# Design review: a nanobody against the Lachnoanaerobaculum DUF1492 domain-containing protein

Target sequence: MTAKEYLRQLKTLDCLIKAKELEKERLISLAEKVSVSLSEKVQGGSGGGAENAIVDSVDLEKEITADIKKLVELLEEARGFINKLDNERYKAVLSMRYISDMTFETIADTMHYSLGTIHNLHARGLKEFDKVFSEKK

Starting nanobody, numbered sequentially rather than by an antibody scheme: QVQLVESGGGLVQAGGSLRLSCAASGFTSSNRYMAWFRRAPGKEREFVAAIVLSNGSSFYTDSVKGRFTISRDHAKNTVSLQMNSLRPEDTAVYYCATSSGGAIFDYWGQGTRVTVSA

This is the structural model for those sequences.
Amino acid sequence: MTAKEYLRQLKTLDCLIKAKELEKERLISLAEKVSVSLSEKVQGGSGGGAENAIVDSVDLEKEITADIKKLVELLEEARGFINKLDNERYKAVLSMRYISDMTFETIADTMHYSLGTIHNLHARGLKEFDKVFSEKK
Amino acid sequence: QVQLVESGGGLVQAGGSLRLSCAASGFTSSNRYMAWFRRAPGKEREFVAAIVLSNGSSFYTDSVKGRFTISRDHAKNTVSLQMNSLRPEDTAVYYCATSSGGAIFDYWGQGTRVTVSA
Repeated sequence: MTAKEYLRQLKTLDCLIKAKELEKERLISLAEKVSVSLSEKVQGGSGGGAENAIVDSVDLEKEITADIKKLVELLEEARGFINKLDNERYKAVLSMRYISDMTFETIADTMHYSLGTIHNLHARGLKEFDKVFSEKK
Repeated sequence: QVQLVESGGGLVQAGGSLRLSCAASGFTSSNRYMAWFRRAPGKEREFVAAIVLSNGSSFYTDSVKGRFTISRDHAKNTVSLQMNSLRPEDTAVYYCATSSGGAIFDYWGQGTRVTVSA
């Protein structure tokens, strides 16, 4: 696994958690709509849709909790590797890019550097990260 | 702006207990979890425990499992760390932290010192 692939996992997992949270909210809303519909009609044996949505939302909440735990562990590990770098500017750029999920434009504005300088620091920072990451793996 | 204030640190003998508290203000729905970290003298900061704010699920580093318990008080908007069976290696400054909606711990308290004497 490359340094860039390793660091991108943070964004990927955060996006996955957000997607699962939205799906959980959709399932809860669906369960409410089915329950209201049943209360407005005389029906027998038609509660299975609401029950399935509730069960699916509970299962999804368990997945979300596990993913948050993984995200916390991965954040702390990645921050630890970044902190082992010798160059403070590499630390700053990699932290802003991958830990804070900032765009290169925002990083450049924050550090008062040109965008070209930030791209250069990022490329060099990844090379140094790869040395630290490879030694610990 | 999220603000975090730790309290409850002090000097305790090995085998003793302490309860740390983290008072939080300025939380929004984007804050997903709170965590405790610690920094021993001359060492890097390390993760201790975290709690998922939506459902109360908790996680611990291996060295504190079974001894420390993280919990939340919804009424006071505080997170606590109950530390039992304390050991000298638990001596550190303890910090609480949260994320403001991104993938990082970007809000930190000032820390509370815990000293465990042999």

All structures and binding effects described here were computed, and none was measured.

## The CDR loops

The first mutant carried Tyr33→Pro + Asn55→Ser + Ile104→Pro, one mutation in each of the binder's CDRs. The starting design had no reliable placement on the target, so the old residues had no assignable contacts. The combination was predicted to reduce affinity and was dropped. Its placement was also uncertain, leaving no contacts to explain the decline.

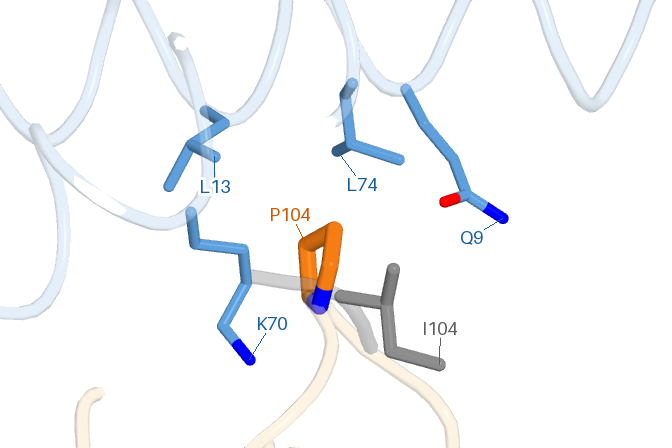
Ile104→Pro near target Gln9, Leu13, Lys70 and Leu74, with the old binder overlaid on the new pose (old side chain gray, new orange, target residues blue). Only one of the repeated predictions is pictured each time, with dashes for its possible hydrogen bonds; the discussion ignores those that don't recur across predictions.

Val52→Tyr + Phe105→Trp enlarged two side chains of the starting binder, neither with known partners. The modelled interface was plausibly less stable, and the starting design stayed. No dependable pose emerged to show whether bulk was the cause.

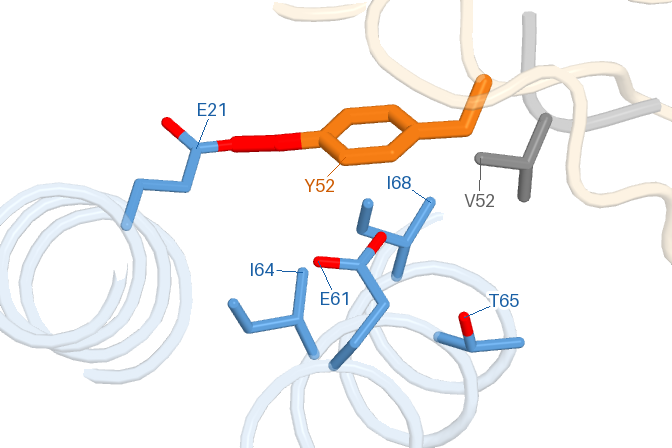
Val52→Tyr beside target Glu21, Glu61, Ile64, Thr65 and Ile68.

Asn55→Tyr + Ala103→Glu added an aromatic ring to CDR2 and a negative charge to CDR3 of the same unplaced binder. According to the model, the pair likely diminished binding, and it was discarded. Again, no settled pose offered a reason.

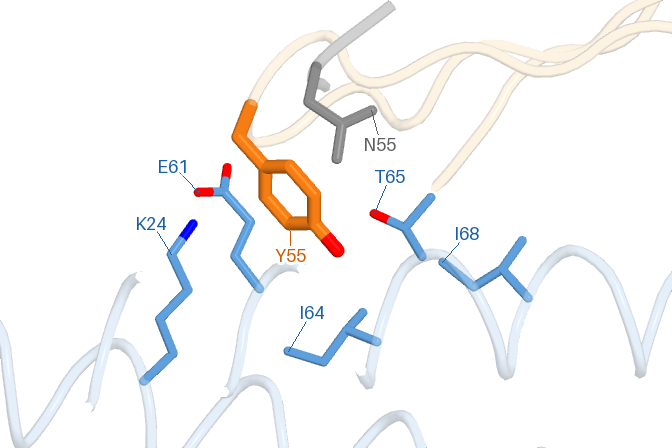
Asn55→Tyr near target Lys24, Glu61, Ile64, Thr65 and Ile68.

## Around the CDR2 turn

Asn55→Ser + Gly56→Asp changed neighbouring binder residues with no established contacts. In silico, affinity improved over the starting design, and this became the best design so far. The nanobody now had a defined pose, with Ser55 resting against target Glu61 and hydrogen bonding to target Thr65. Binder Asp56 made no lasting contact. A small hydroxyl probably suited this polar patch of helix, although replacing the flexible glycine could also have steadied the turn.

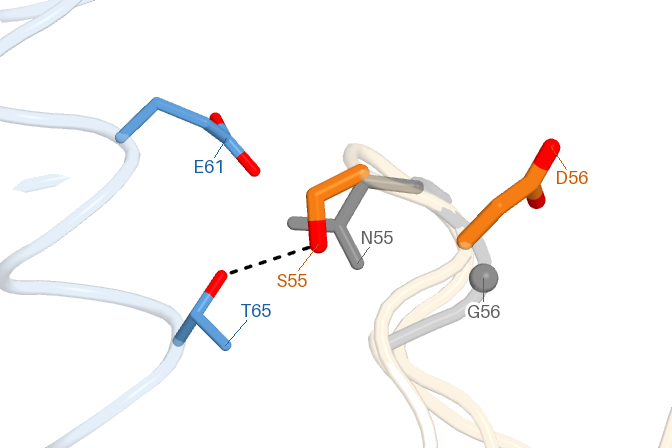
Asn55→Ser + Gly56→Asp with target Glu61 and Thr65.

Ser55→Asn + Asp106→Ser replaced the serine facing target Glu61 and Thr65, along with a CDR3 aspartate that had no steady partner. Compared with the best design so far, it was predicted to reduce affinity and was not kept. The pose became uncertain again. Losing the serine's fit was a plausible cause, but the two mutations were not separated.

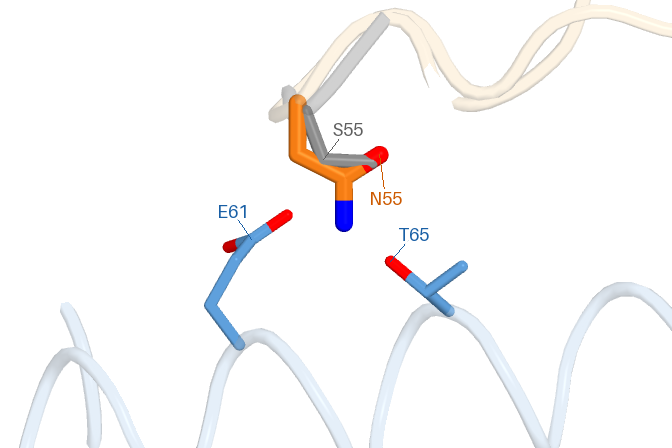
Ser55→Asn overlaid on the earlier design's pose, beside target Glu61 and Thr65.

## CDR3, CDR2 and the target's hydrophobic face

Ala103→Pro altered a CDR3 residue that only grazed target Ser100. The modelled interface was plausibly more stable, and the proline was carried forward. Pro103 lay against target Leu71 and Leu75, while binder Ile104 moved from target Leu10 and Leu71 to Ile99. Binder Arg32 gained a salt bridge to target Glu21 and contact with Ile68, and binder Glu44 left target Asn83. The proline ring probably both covered the leucines with nonpolar surface and stiffened the loop.

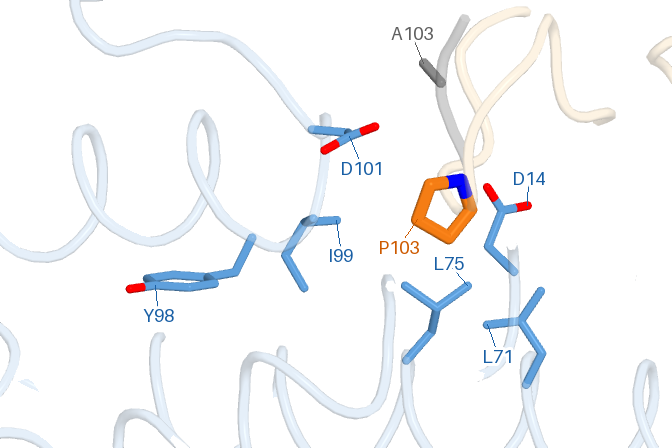
Ala103→Pro among target Asp14, Leu71, Leu75, Tyr98, Ile99 and Asp101, with the old binder overlaid on the new pose.

In Phe59→Asp + Gly102→Arg, the phenylalanine had covered target Lys69 and Val72, and the glycine had brushed target Asp14. From what the model said, binding likely diminished greatly, so neither mutation was retained. The mutant could not be placed reliably. Although both new charges looked complementary to nearby target residues, aspartate gave up aromatic packing and arginine may have crowded the loop.

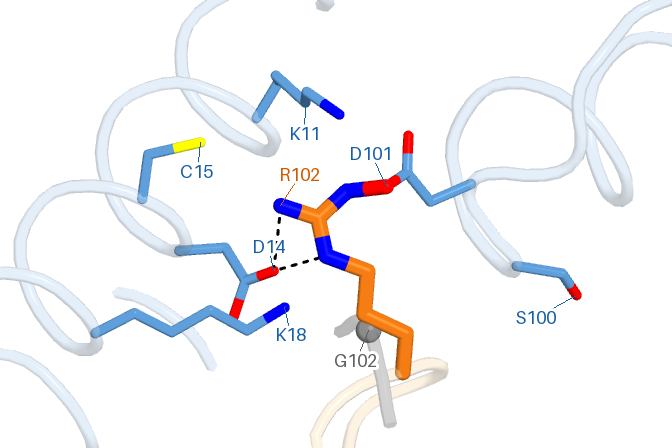
Gly102→Arg near target Lys11, Asp14, Cys15, Lys18, Ser100 and Asp101.

Val52→Trp enlarged a CDR2 residue that sat against target Ile68. Computed affinity fell sharply relative to the best design so far, and valine stayed. This mutation alone was enough to lose the defined pose, suggesting that there was little room against the helix. The earlier mutant containing Tyr52 was consistent with that reading.

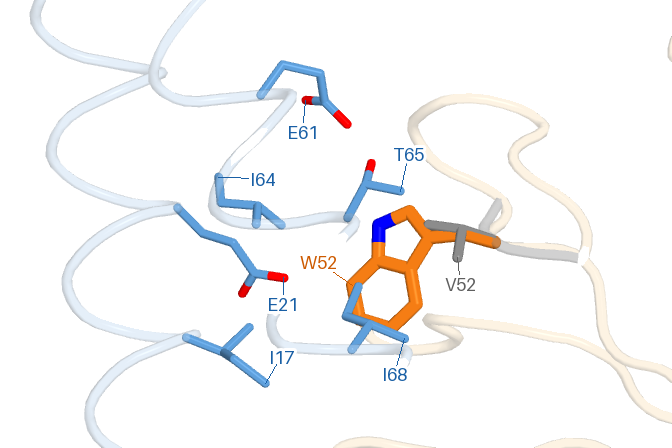
Val52→Trp overlaid on the earlier design's pose, among target Ile17, Glu21, Glu61, Ile64, Thr65 and Ile68.

Ser55→Asp + Phe59→Asp + Pro103→Gly changed the binder's partners for target Glu61 and Thr65, Lys69 and Val72, and Leu71 and Leu75, respectively. The set was predicted to reduce affinity severely and was rejected. No credible pose remained. Repulsion between Asp55 and target Glu61, lost nonpolar packing and a looser CDR3 could each have contributed.

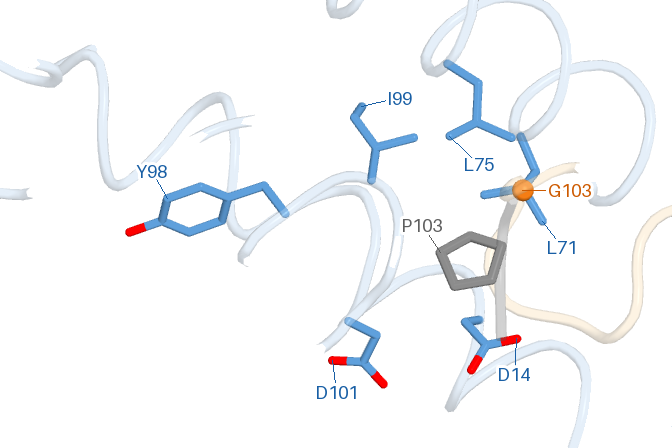
Pro103→Gly overlaid on the earlier design's pose, near target Asp14, Leu71, Leu75, Tyr98, Ile99 and Asp101.

## The CDR3 flanks and neighbouring CDR2

Ser100→Gly + Ile104→Gly removed two binder side chains. The serine had no persistent contact, while the isoleucine had leaned on target Ile99 and Ser100. The predicted interface was plausibly more stable, making this the best design so far. Gly100 remained out of contact, but Gly104 formed a backbone-to-backbone hydrogen bond with target Ile99, perhaps because the glycines let the main chain approach more closely.

Elsewhere, binder Ser54 gained a hydrogen bond to target Lys24, and binder Arg32 traded target Ile17 and Ile68 for Lys18. There were apparent costs too: binder Tyr33 left target Val72, and binder Arg45 came near the similarly charged target Arg79.

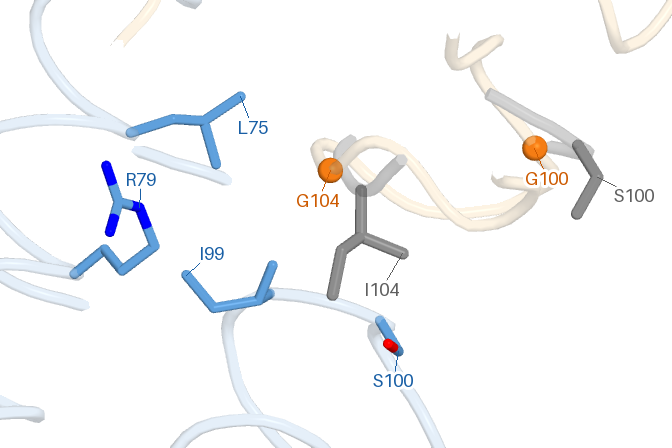
Ser100→Gly + Ile104→Gly with target Leu75, Arg79, Ile99 and Ser100.

In Ser58→Ala + Ser99→Asp + Asp106→Ser, only the binder's Asp106 had held a steady contact, a hydrogen bond to target Ser100. The model indicated that binding was likely enhanced, and all three were carried forward. Ser106 bonded to the backbone of target Ser100, while Ala58 and Asp99 found no regular partner. Binder Tyr33 gained packing against target Leu71 and Val72, and binder Ser55 regained its hydrogen bond to target Thr65. Binder Arg32 lost its salt bridge to target Glu21 but also moved away from the positive Lys18. Better seating on the hydrophobic face may have explained the gain, with no single mutation isolated as its source.

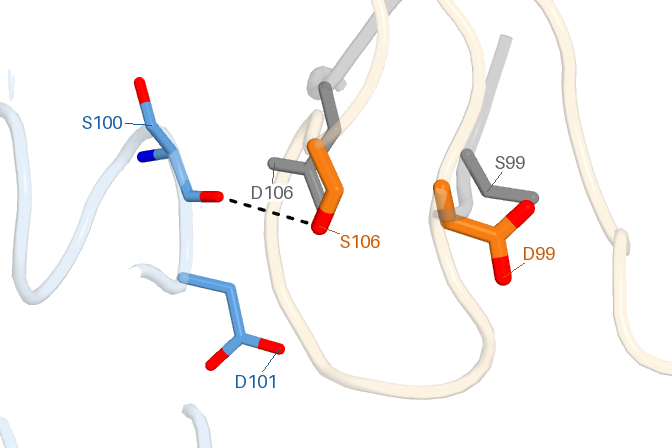
Ser99→Asp + Asp106→Ser beside target Ser100 and Asp101.

Ser55→Asn + Gly101→Thr + Gly102→Gln enlarged three small binder residues. Ser55 had engaged target Glu61 and Thr65, Gly101 had a backbone hydrogen bond to target Lys18, and Gly102 had skimmed target Asp14, Lys18 and Asp101. In silico, affinity declined steeply, and the mutant was set aside. Asn55 hydrogen bonded to both of the serine's partners, Thr101 kept the backbone bond, and Gln102 made only glancing contacts. However, binder Pro103 lost target Leu10, and binder Phe105 lost both target Leu75 and its backbone bond to Ile99. Replacing the glycines may have distorted CDR3, although Asn55 had also appeared in an earlier unfavorable mutant.

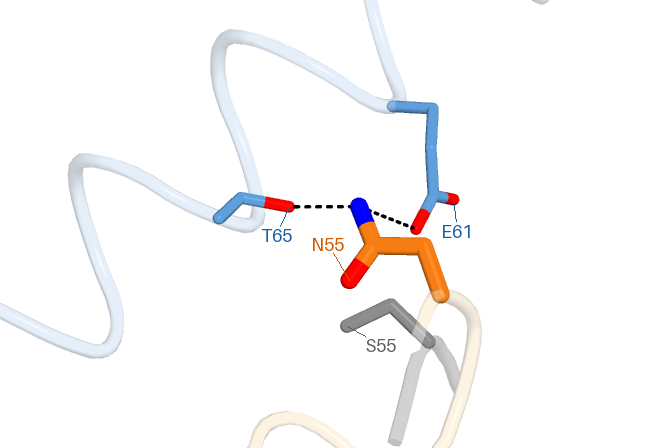
Ser55→Asn beside target Glu61 and Thr65.

## CDR1 and the adjoining helices

Tyr33→Leu + Ser106→Asp replaced a ring spanning target Ile68, Leu71 and Val72, and the serine bonded to the backbone of target Ser100. The pair was predicted to reduce affinity substantially and was dropped. The pose shifted, leaving Leu33 against target Lys69 and Val72, and Asp106 without a stable partner. Binder Val52, Pro103 and Phe105 lost target Thr65, Asp101 and Val72, respectively. Leucine probably could not replace the broad ring, though the lost hydrogen bond may also have mattered.

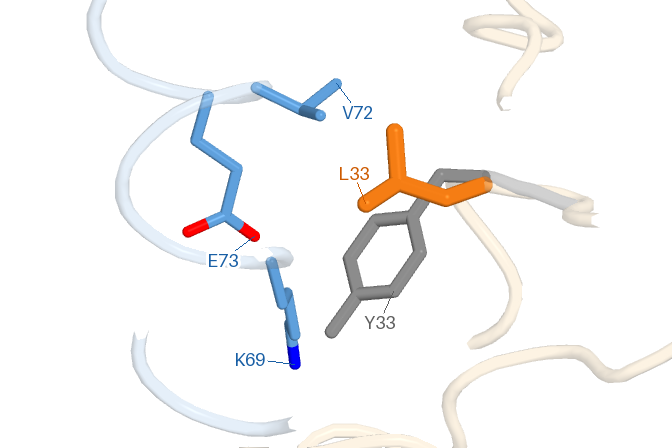
Tyr33→Leu near target Lys69, Val72 and Glu73, with the old binder overlaid on the new pose.

Asn31→Thr changed a CDR1 residue with no consistent target contact. The modelled interface was plausibly as stable as before, and Asn31 was retained. Threonine likewise stayed off the target, which probably explained the tolerance. Binder Pro103 exchanged target Leu10 for Ser100, and binder Tyr33 and Gly101 lost target Leu71 and Lys18, respectively, without an evident net cost.

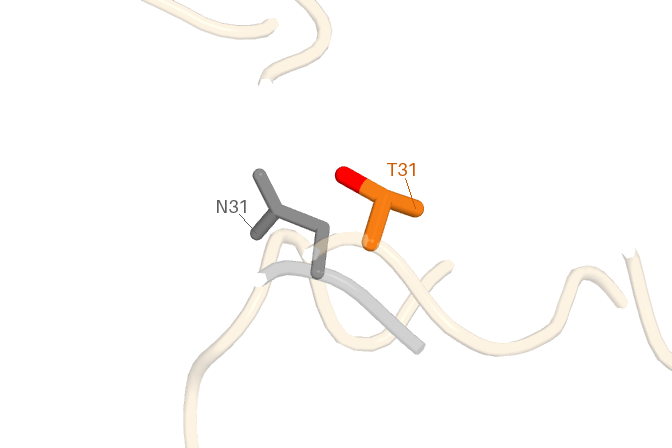
Asn31→Thr, with no target residue close enough to draw.

In Arg32→Trp + Ser54→Arg, the old arginine had formed a salt bridge with target Asp14 and touched Glu21, while the serine had hydrogen bonded to target Glu61. By the model's account, binding likely diminished greatly, and the best design so far stood. In a shifted pose, Trp32 met target Lys18, Glu21 and Leu22, and Arg54 touched target Leu22 and paired with Glu25. Binder Phe47, Val52 and Ser55 also gained contacts, but Tyr33 lost target Ile68, Leu71 and Val72. The new interactions apparently could not repay that loss of hydrophobic packing.

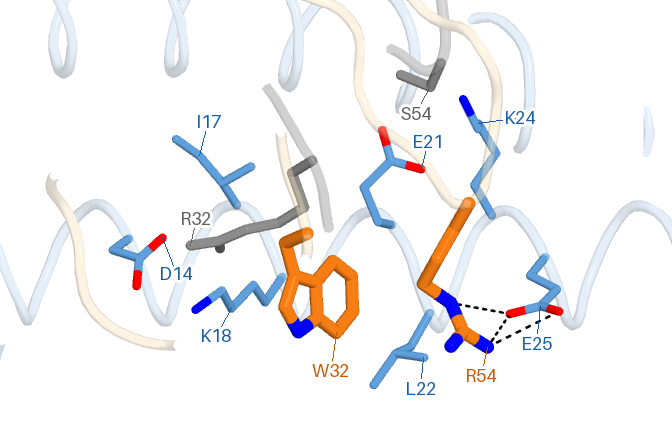
Arg32→Trp + Ser54→Arg among target Asp14, Ile17, Lys18, Glu21, Leu22, Lys24 and Glu25.

## The whole interface

The best design overall combined Asn55→Ser + Gly56→Asp + Ser58→Ala + Ser99→Asp + Ser100→Gly + Ala103→Pro + Ile104→Gly + Asp106→Ser. It had a confidently modelled interface and was predicted to bind far better than the start.

Final sequence: QVQLVESGGGLVQAGGSLRLSCAASGFTSSNRYMAWFRRAPGKEREFVAAIVLSSDSAFYTDSVKGRFTISRDHAKNTVSLQMNSLRPEDTAVYYCATDGGGPGFSYWGQGTRVTVSA

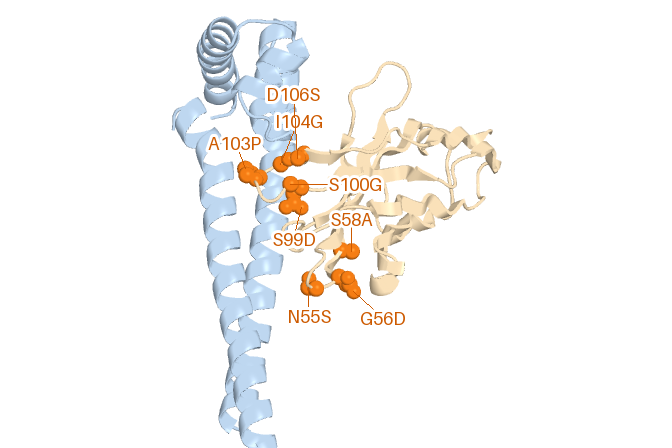
The final complex, with the target pale blue, the binder pale orange and side chains that differ from the start as orange spheres.

The predictions favored aromatic cover over the target helix from Ile68 to Glu76, supplied by binder Tyr33, Phe59 and Phe105 and framework Phe37 and Phe47. Beside it, they favored small CDR2 side chains: Val52 against target Thr65 and Ile68, and Ser54 and Ser55 hydrogen bonding to target Glu61 and Thr65. Binder Arg32 supplied a positive partner for target Asp14.

In CDR3, the preferred arrangement was Pro103, which ended against target Leu10, Asp14 and Asp101, flanked by glycines. Hydrogen bonds involving the backbone tied binder Gly101, Phe105 and Ser106 to target Lys18, Ile99 and Ser100, respectively.

The clearest thing to avoid was a bulky ring at binder position 52. On the evidence of combined mutations only, the predictions also disfavored larger residues at binder positions 54, 55, 101 and 102, aspartate at 59, and replacement of Arg32 or Tyr33.